The target is the anti-anti-sigma factor from Paenibacillus, and the binder is a nanobody. Both chains are numbered sequentially as shown.

Target sequence: MHLQVETVFEESEYTIMLKGLVDYSTIDQFSFHPPEQTSQITLDLSEVEFIDSTGIGTILSVIHYAGERQIGVEFEGLNDATQELFETLGVFKIMEALLRERC

Starting design, the first working design: EVQLVESGGGLVQPGGSLRLSCAASGGTFDIFYSGWFRQAPGKEREFVAAIVLSSGSTAYADSVKGRFTISADNSKNTAYLQMNSLKPEDTAVYYCAKVSYYHPTDWGQGTLVTVSS

The two are predicted to dock like this:
Amino acid sequence: MHLQVETVFEESEYTIMLKGLVDYSTIDQFSFHPPEQTSQITLDLSEVEFIDSTGIGTILSVIHYAGERQIGVEFEGLNDATQELFETLGVFKIMEALLRERC
Amino acid sequence: EVQLVESGGGLVQPGGSLRLSCAASGGTFDIFYSGWFRQAPGKEREFVAAIVLSSGSTAYADSVKGRFTISADNSKNTAYLQMNSLKPEDTAVYYCAKVSYYHPTDWGQGTLVTVSS
């Protein structure tokens, strides 16, 4: 049971690629260190095999980090099941609240 | 390392009100948001409300907007959920959650709310 975190930085875009399981058993394997010039963080979830309500904290921590630093956040690779989980757990509504204070 | 204790659940008639509390204790608190979720029997846990602790910004599920109000008292490390105009559909175990940097979401044990005549 593994989580692999791969990061790519290119032209101010910091891409975090999550592979495998994002849940209670793997959450401690998550870390990220965007360079200071980062203007965009992209969370690539295309290789996530499973994510649950405990693993959502990983997603929210990235969003909060970005909001404090005026960094943009985008998702890639959201399948229908993950998008439904995000909607059920309010990820998009919380993201709006975390980023709105910047306007 | 953070312990969350929910309270305020119970049995109430439709149209009634309850106020839930979520007190955090233990550990170091670097918490940036607090939220409430609920799980009805046989269903998945769903979002109810959240408050961003630094700004006071709030978010609500559409099913509870206008009826529920989330608030926080940072001096007591406590979040509250005021639930008004309760409906049978609101029956669930309510969980509070607190999210901090670089840590799993901390969840409480849950408090049962039953709305029934």
């Amino acid at each position: 049971m593994h989580l692999q975190v791969e990061t790519v930085f290119e032209e101010s875009e910091y891409t975090i690629m999550l592979k495998g399981l994002v849940d209670y058993s793997t959450i401690d394997q998550f870390s990220f260190h965007p360079p200071e010039q980062t203007s965009q963080i992209t969370l690539d979830l295309s290789e996530v095999e499973f994510i649950d309500s405990t693993g959502i904290g990983t997603i929210l921590s990235v969003i909060h980090y970005a909001g404090e630093r005026q960094i943009g956040v985008e998702f890639e690779g959201l399948n229908d099941a993950t998008q439904e989980l995000f909607e059920t757990l309010g990820v998009f509504k919380i993201m709006e609240a975390l980023l709105r204070e910047r306007c | 390392e953070v312990q969350l204790v929910e309270s305020g659940g119970g049995l109430v008639q439709p149209g009634g009100s309850l106020r839930l509390s979520c007190a955090a204790s233990g550990g170091t608190f670097d918490i940036f948001y607090s939220g409430w979720f609920r799980q009805a029997p046989g269903k998945e846990r769903e979002f109810v409300a959240a408050i961003v602790l630094s700004s006071g910004s709030t978010a609500y599920a559409d099913s509870v907007k206008g009826r529920f109000t989330i608030s926080a008292d940072n001096s007591k490390n406590t979040a509250y959920l005021q639930m008004n105009s309760l409906k049978p559909e609101d029956t669930a175990v309510y969980y509070c959650a607190k999210v901090s940097y670089y840590h799993p979401t901390d969840w409480g044990q849950g408090t049962l709310v039953t709305v029934s005549s």

No measured affinities support what follows: the structures and the binding outcomes alike are computed predictions.

## S57N

The first mutation, S57N in CDR2, is predicted to strengthen binding by a large margin, and it is carried forward. In the starting design the binder's S57 only packs against A97 of the target. N57 packs on both A97 and R100, and its side chain hydrogen-bonds to the backbone of each. A50 of the binder gives up its packing on I94. The likely reason for the gain is size and polarity: asparagine is longer than serine and carries an amide suited to bonding with exposed backbone.

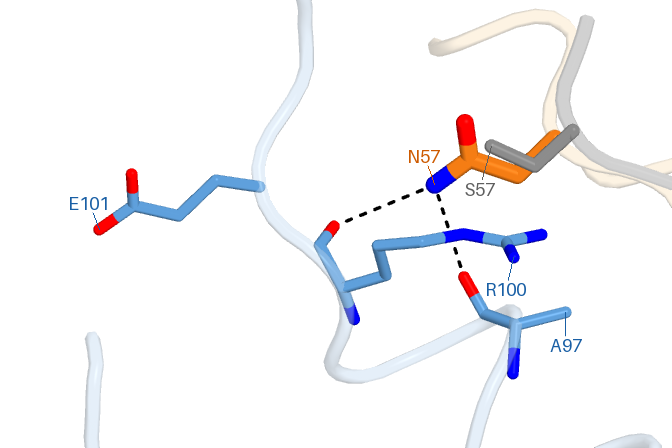
S57N in CDR2, with the old side chain in gray, the new one in orange and target residues A97, R100 and E101 in blue. Throughout, dashed lines are the polar contacts of just the one model drawn; only those that persist from model to model count as bonds in the text.

## S54N

Still in CDR2, S54N ranks far lower than the working design in predicted binding and is set aside. S54 makes only slight contact with the target's H64 and R102; N54 sits just as lightly near H64 and E68. The clearer change is at a neighbor, where the binder's N57 loses its hydrogen bond to the backbone of R100. Perhaps the bulkier side chain at 54 disturbs this part of the loop, though the contacts alone hardly account for so large a drop.

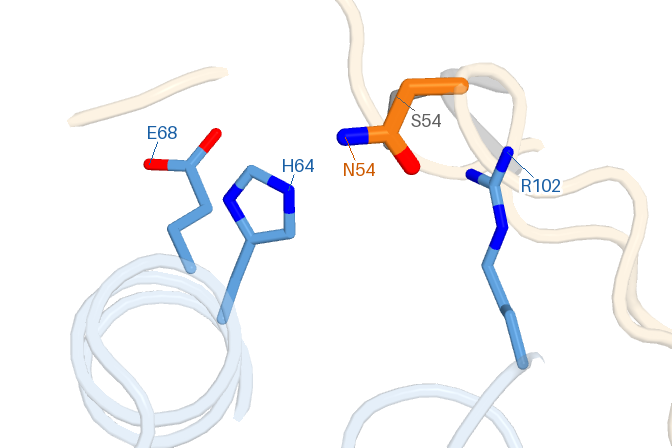
S54N in CDR2, shown with target residues H64, E68 and R102.

## P104V

In CDR3, P104V leaves predicted affinity about where it was, so the working design stays the same. P104 rests against I27 of the target, while V104 only grazes it. Nearby, the binder's H103 picks up packing on S61, and Y101 loses its hydrogen bonds to H64 and E68. The prediction appears to place little weight on this whole exchange.

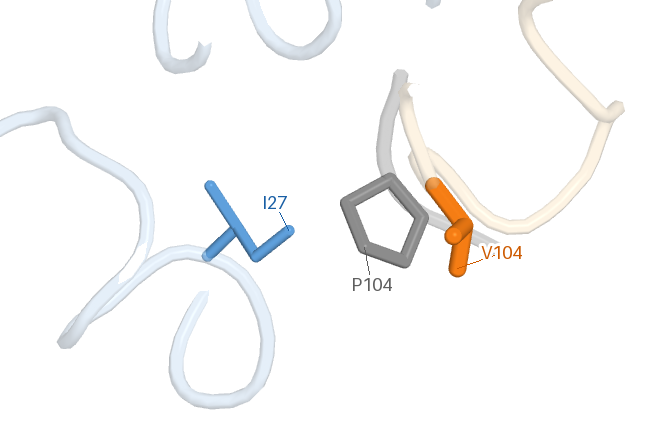
P104V in CDR3, shown with target residue I27.

## V52M

V52M, in CDR2, is predicted to weaken binding and is not kept. V52 packs on A97 and L98 of the target; M52 keeps L98, reaches I94 and leaves A97. Other binder residues lose ground too: F32 its packing on L98, N57 its bond to the backbone of R100, and Y101 its bond to H64. A longer side chain probably fits less well here than compact valine.

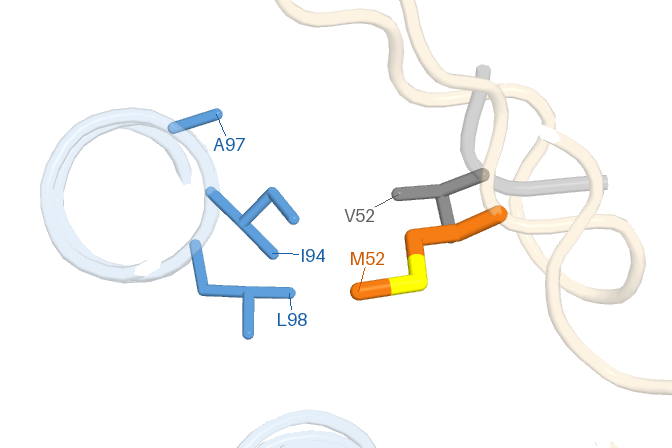
V52M in CDR2, shown with target residues I94, A97 and L98.

## V52F

With phenylalanine at the same position, V52F brings a large predicted loss, and the valine stays. The model does not settle on a trustworthy placement for this variant, so there are no new contacts to compare with V52's packing on the target's A97 and L98. Bulk is a plausible cause, since a phenyl ring is much larger than valine's side chain, but the structure cannot confirm it.

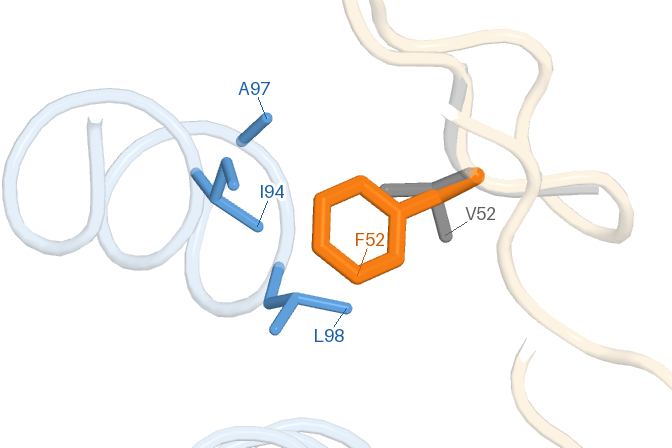
V52F in CDR2, with the variant laid onto the earlier design's pose, beside target residues I94, A97 and L98.

## T105Q

T105Q, near the end of CDR3, is predicted to boost binding and becomes part of the working design. The contacts don't explain why. T105 hydrogen-bonds through its side chain to the backbone of the target's T54 and G57. Q105 has no such bond and lies only lightly against S53, T54, I56, G57 and L60. On paper this looks like a poor trade, so the reason for the gain remains open.

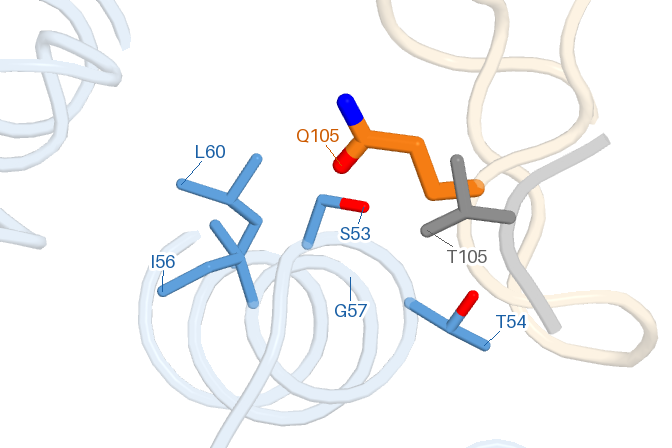
T105Q in CDR3, shown with target residues S53, T54, I56, G57 and L60.

## F32T

Predicted affinity falls with F32T, in CDR1, and the phenylalanine is retained. F32 packs across L60, S61, H64 and L98 of the target. T32 forms a hydrogen bond to H64 and packs on that residue alone. Elsewhere in the binder, V99 loses its contact with G57, Y101 its packing on H64, and W107 its packing on S53. One polar bond probably can't replace the broad nonpolar surface of an aromatic ring.

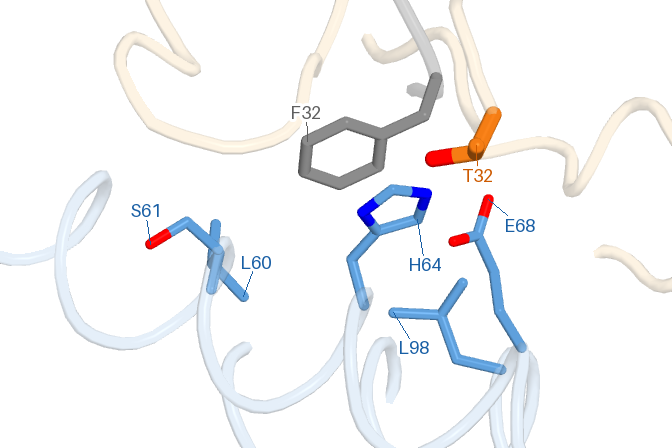
F32T in CDR1, shown with target residues L60, S61, H64, E68 and L98.

## Y101F

Y101F, in CDR3, makes no real difference to predicted binding, and the working design is unchanged. Y101 packs on the target's H64 and hydrogen-bonds to H64 and E68. F101 lacks the hydroxyl, loses both bonds and only skims S61 and H64; the binder's W107 also comes away from S53. It seems that the tyrosine's hydrogen bonds add little to the predicted affinity.

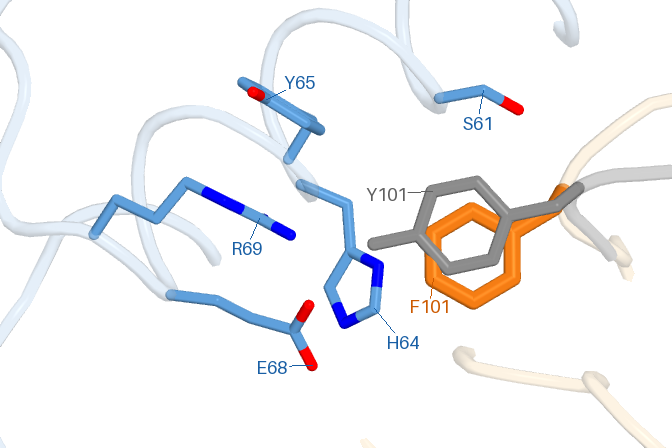
Y101F in CDR3, shown with target residues S61, H64, Y65, E68 and R69.

## V52F with Q105 in place

V52F now returns in a background that carries Q105, and it again ranks far lower in predicted binding. V52 remains. As before, V52 packs on A97 and L98 of the target, while the variant has no reliably modelled position from which to read contacts. The change at 105 does not rescue the large ring, which fits the idea that space at this position is limited.

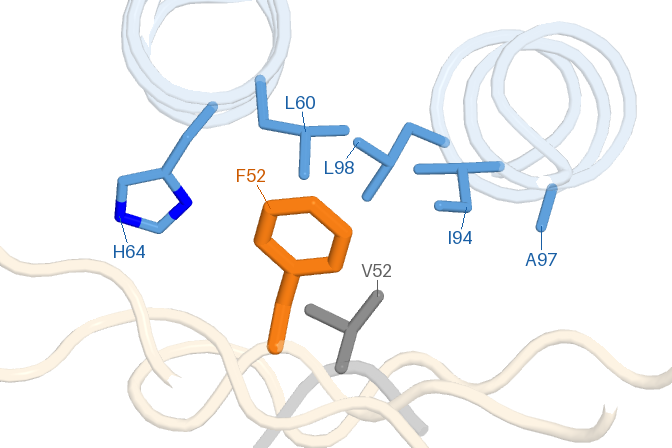
V52F in CDR2 of the design carrying Q105, shown with target residues L60, H64, I94, A97 and L98.

## Y33M

In CDR1, Y33M is predicted to strengthen binding and is carried forward. Both side chains pack on the same target residues, L60 and I94, so the difference isn't visible in the list of contacts. A possible reason is polarity: methionine offers these two nonpolar residues a flexible, nonpolar chain, without tyrosine's hydroxyl.

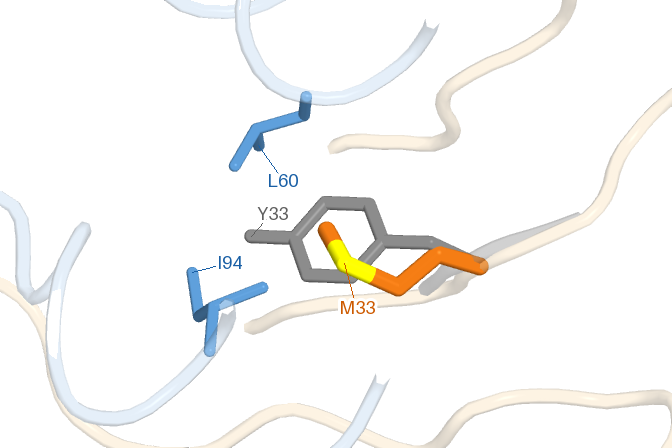
Y33M in CDR1, shown with target residues L60 and I94.

## V99L

V99L, in CDR3, ranks level with the working design in predicted affinity, which therefore stays as it is. V99 packs on G57 of the target, and the longer L99 reaches L60 as well. Yet the binder's F32 and M33 both lose their packing on L60, and Y101 leaves Y65. The extra reach appears to trade one nonpolar contact for others rather than add to them.

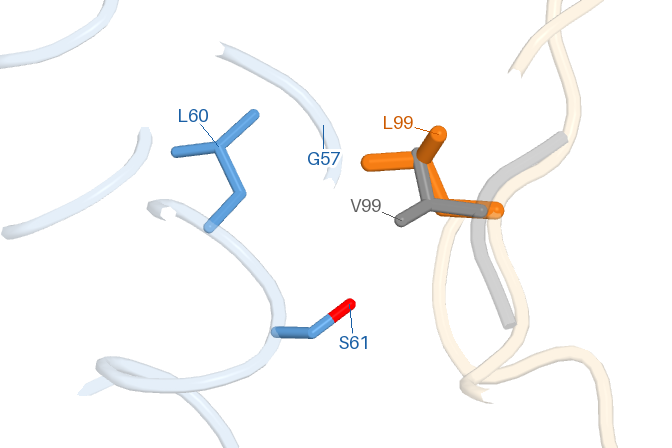
V99L in CDR3, shown with target residues G57, L60 and S61.

## N57S

Putting serine back at CDR2 position 57, N57S is predicted to diminish binding, and the asparagine stays. N57 packs on the target's A97 and R100 and hydrogen-bonds to the backbone of both; S57 keeps only the packing on A97. The binder's S54 also loses a backbone hydrogen bond to R102, and Y101 its packing on Y65. The shorter side chain presumably falls short of the backbone groups that asparagine reaches.

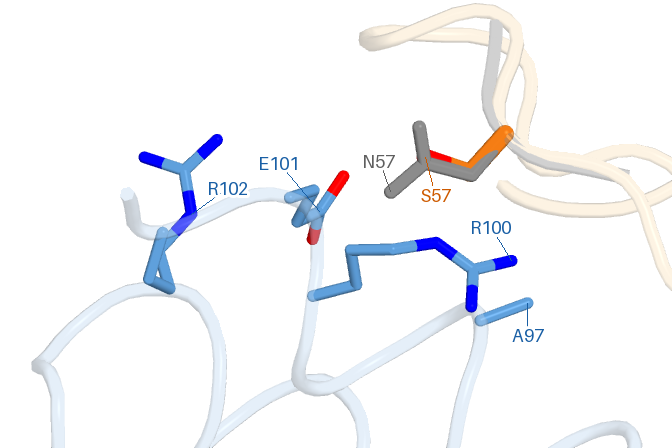
N57S in CDR2, shown with target residues A97, R100, E101 and R102.

## Y102G

Y102G, in CDR3, brings a predicted gain and enters the working design. Y102 has no steady contact with the target, and G102 merely brushes I27. The larger changes are at the binder's Q105, which now packs on S53 and T54 and makes a backbone hydrogen bond to T54. Y101, for its part, loses its packing on Y65 and its bond to E68. Removing a bulky side chain that does little at the interface may let the loop settle closer around Q105.

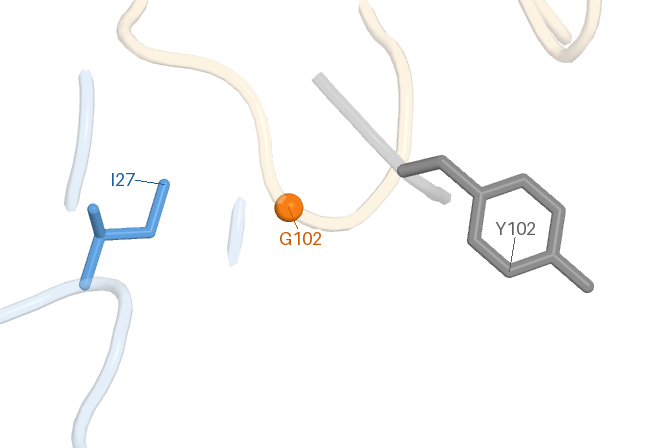
Y102G in CDR3, shown with target residue I27.

## N57I

N57I, in CDR2, is predicted to weaken binding severely and is dropped. N57's hydrogen bonds to the backbone of A97 and R100 disappear, as does its packing on R100, leaving I57 against A97 only. Among the binder's other residues, A59 gains packing on I94, but F32 loses L98, M33 loses L60 and F47 loses K93. Isoleucine has bulk but cannot hydrogen-bond through its side chain, which probably leaves the target's polar backbone groups unsatisfied.

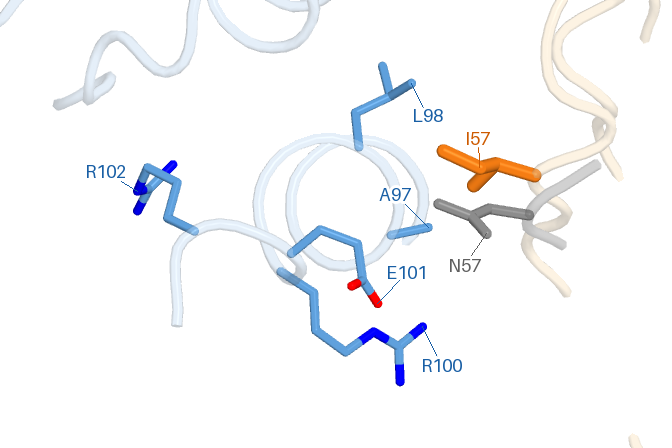
N57I in CDR2, shown with target residues A97, L98, R100, E101 and R102.

## N57R

A large predicted loss follows N57R, so N57 stays. R57 still packs on the target's A97 and R100 and bonds to the backbone of R100, but not to that of A97. Binder residue P104 gains packing on Y24, while M33 loses L60, T58 its backbone hydrogen bond to R100, and Q105 its packing on S53. Setting a positive charge beside the target's own arginine is likely unfavorable.

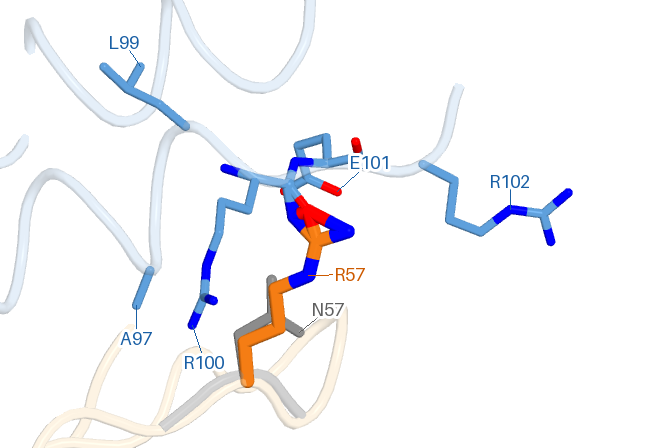
N57R in CDR2, shown with target residues A97, L99, R100, E101 and R102.

## N57D

N57D reverses the charge, and its predicted affinity also falls far below that of the working design, which is kept. D57 packs on A97 and R100 of the target and forms a salt bridge with R100, but the bonds to the backbone of both residues are gone. In the binder, M33 again loses L60, T58 its backbone bond to R100, and Q105 its packing on S53. The salt bridge apparently does not make up for what the neutral amide provided.

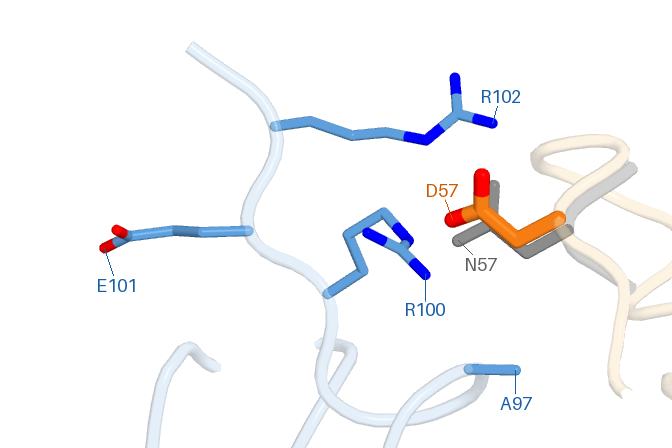
N57D in CDR2, shown with target residues A97, R100, E101 and R102.

## M33Y

M33Y restores tyrosine in CDR1 and ranks far lower in predicted binding, so methionine remains. Position 33 itself packs on the target's L60 and I94 either way. The differences lie in CDR3: P104 gains packing on I27, but Q105 loses its packing on S53 and T54 along with its backbone hydrogen bond to T54. Tyrosine's larger, more rigid side chain may be harder to accommodate alongside the current loop.

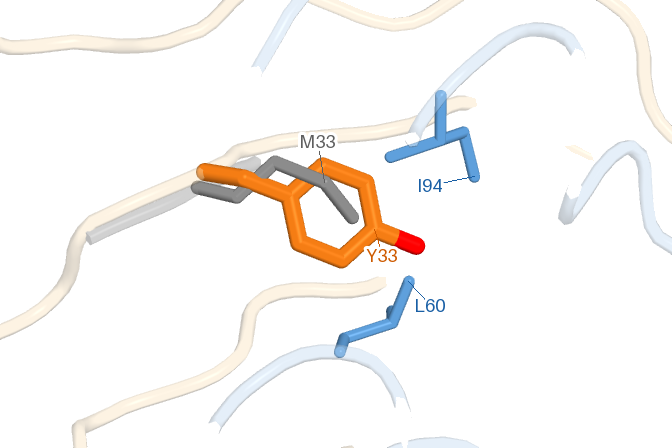
M33Y in CDR1, shown with target residues L60 and I94.

## F32Y

F32Y, in CDR1, is predicted to diminish binding, and F32 is kept. Y32 gains hydrogen bonds to the backbone of the target's L60 and S61 and to the S61 side chain, and still packs on H64 and L98. It gives up F32's packing on L60 and S61, while M33 loses L60, V99 loses G57 and Q105 loses S53. The added hydroxyl probably suits this largely nonpolar contact poorly, despite its new bonds.

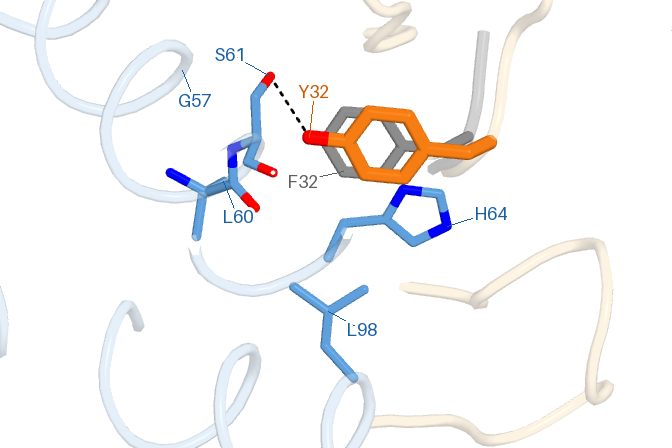
F32Y in CDR1, shown with target residues G57, L60, S61, H64 and L98.

## The final design

The best design overall is the one carrying S57N, T105Q, Y33M and Y102G together, and it is predicted to bind far more strongly than the starting design.

Final design: EVQLVESGGGLVQPGGSLRLSCAASGGTFDIFMSGWFRQAPGKEREFVAAIVLSSGNTAYADSVKGRFTISADNSKNTAYLQMNSLKPEDTAVYYCAKVSYGHPQDWGQGTLVTVSS

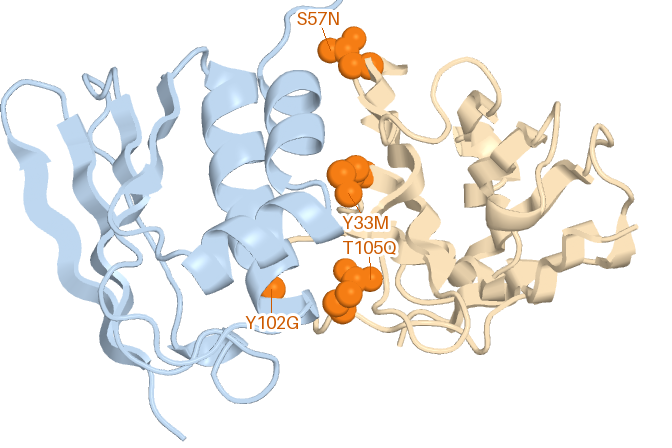
The whole final complex, with the target in pale blue, the binder in pale orange and the side chains that differ from the start as orange spheres.

## What this target wants from a binder

The predictions favor a nonpolar center with one well-placed polar anchor. In CDR1, position 32 wants a plain aromatic ring against L60, S61, H64 and L98 of the target; both threonine and tyrosine are predicted to be worse. Position 33 favors methionine over tyrosine against L60 and I94, in two different backgrounds.

In CDR2, position 52 calls for a compact nonpolar side chain such as valine beside A97 and L98, and larger ones are best avoided. Position 57 is the polar anchor. It wants a neutral side chain long enough to hydrogen-bond to the backbone of A97 and R100, and asparagine outranks serine, isoleucine, arginine and aspartate there. Position 54 is best left as serine, the only alternative tried being asparagine.

CDR3 is more tolerant. Changes at 99, 101 and 104 barely move the prediction, so those contacts seem less critical. Glutamine at 105 and glycine at 102 are both favored, but the reason for the first is unclear, and that for the second is only a guess based on how the loop shifts. A new hydrogen bond or salt bridge is not enough by itself: F32T, F32Y and N57D each gain one and are still predicted to bind less well.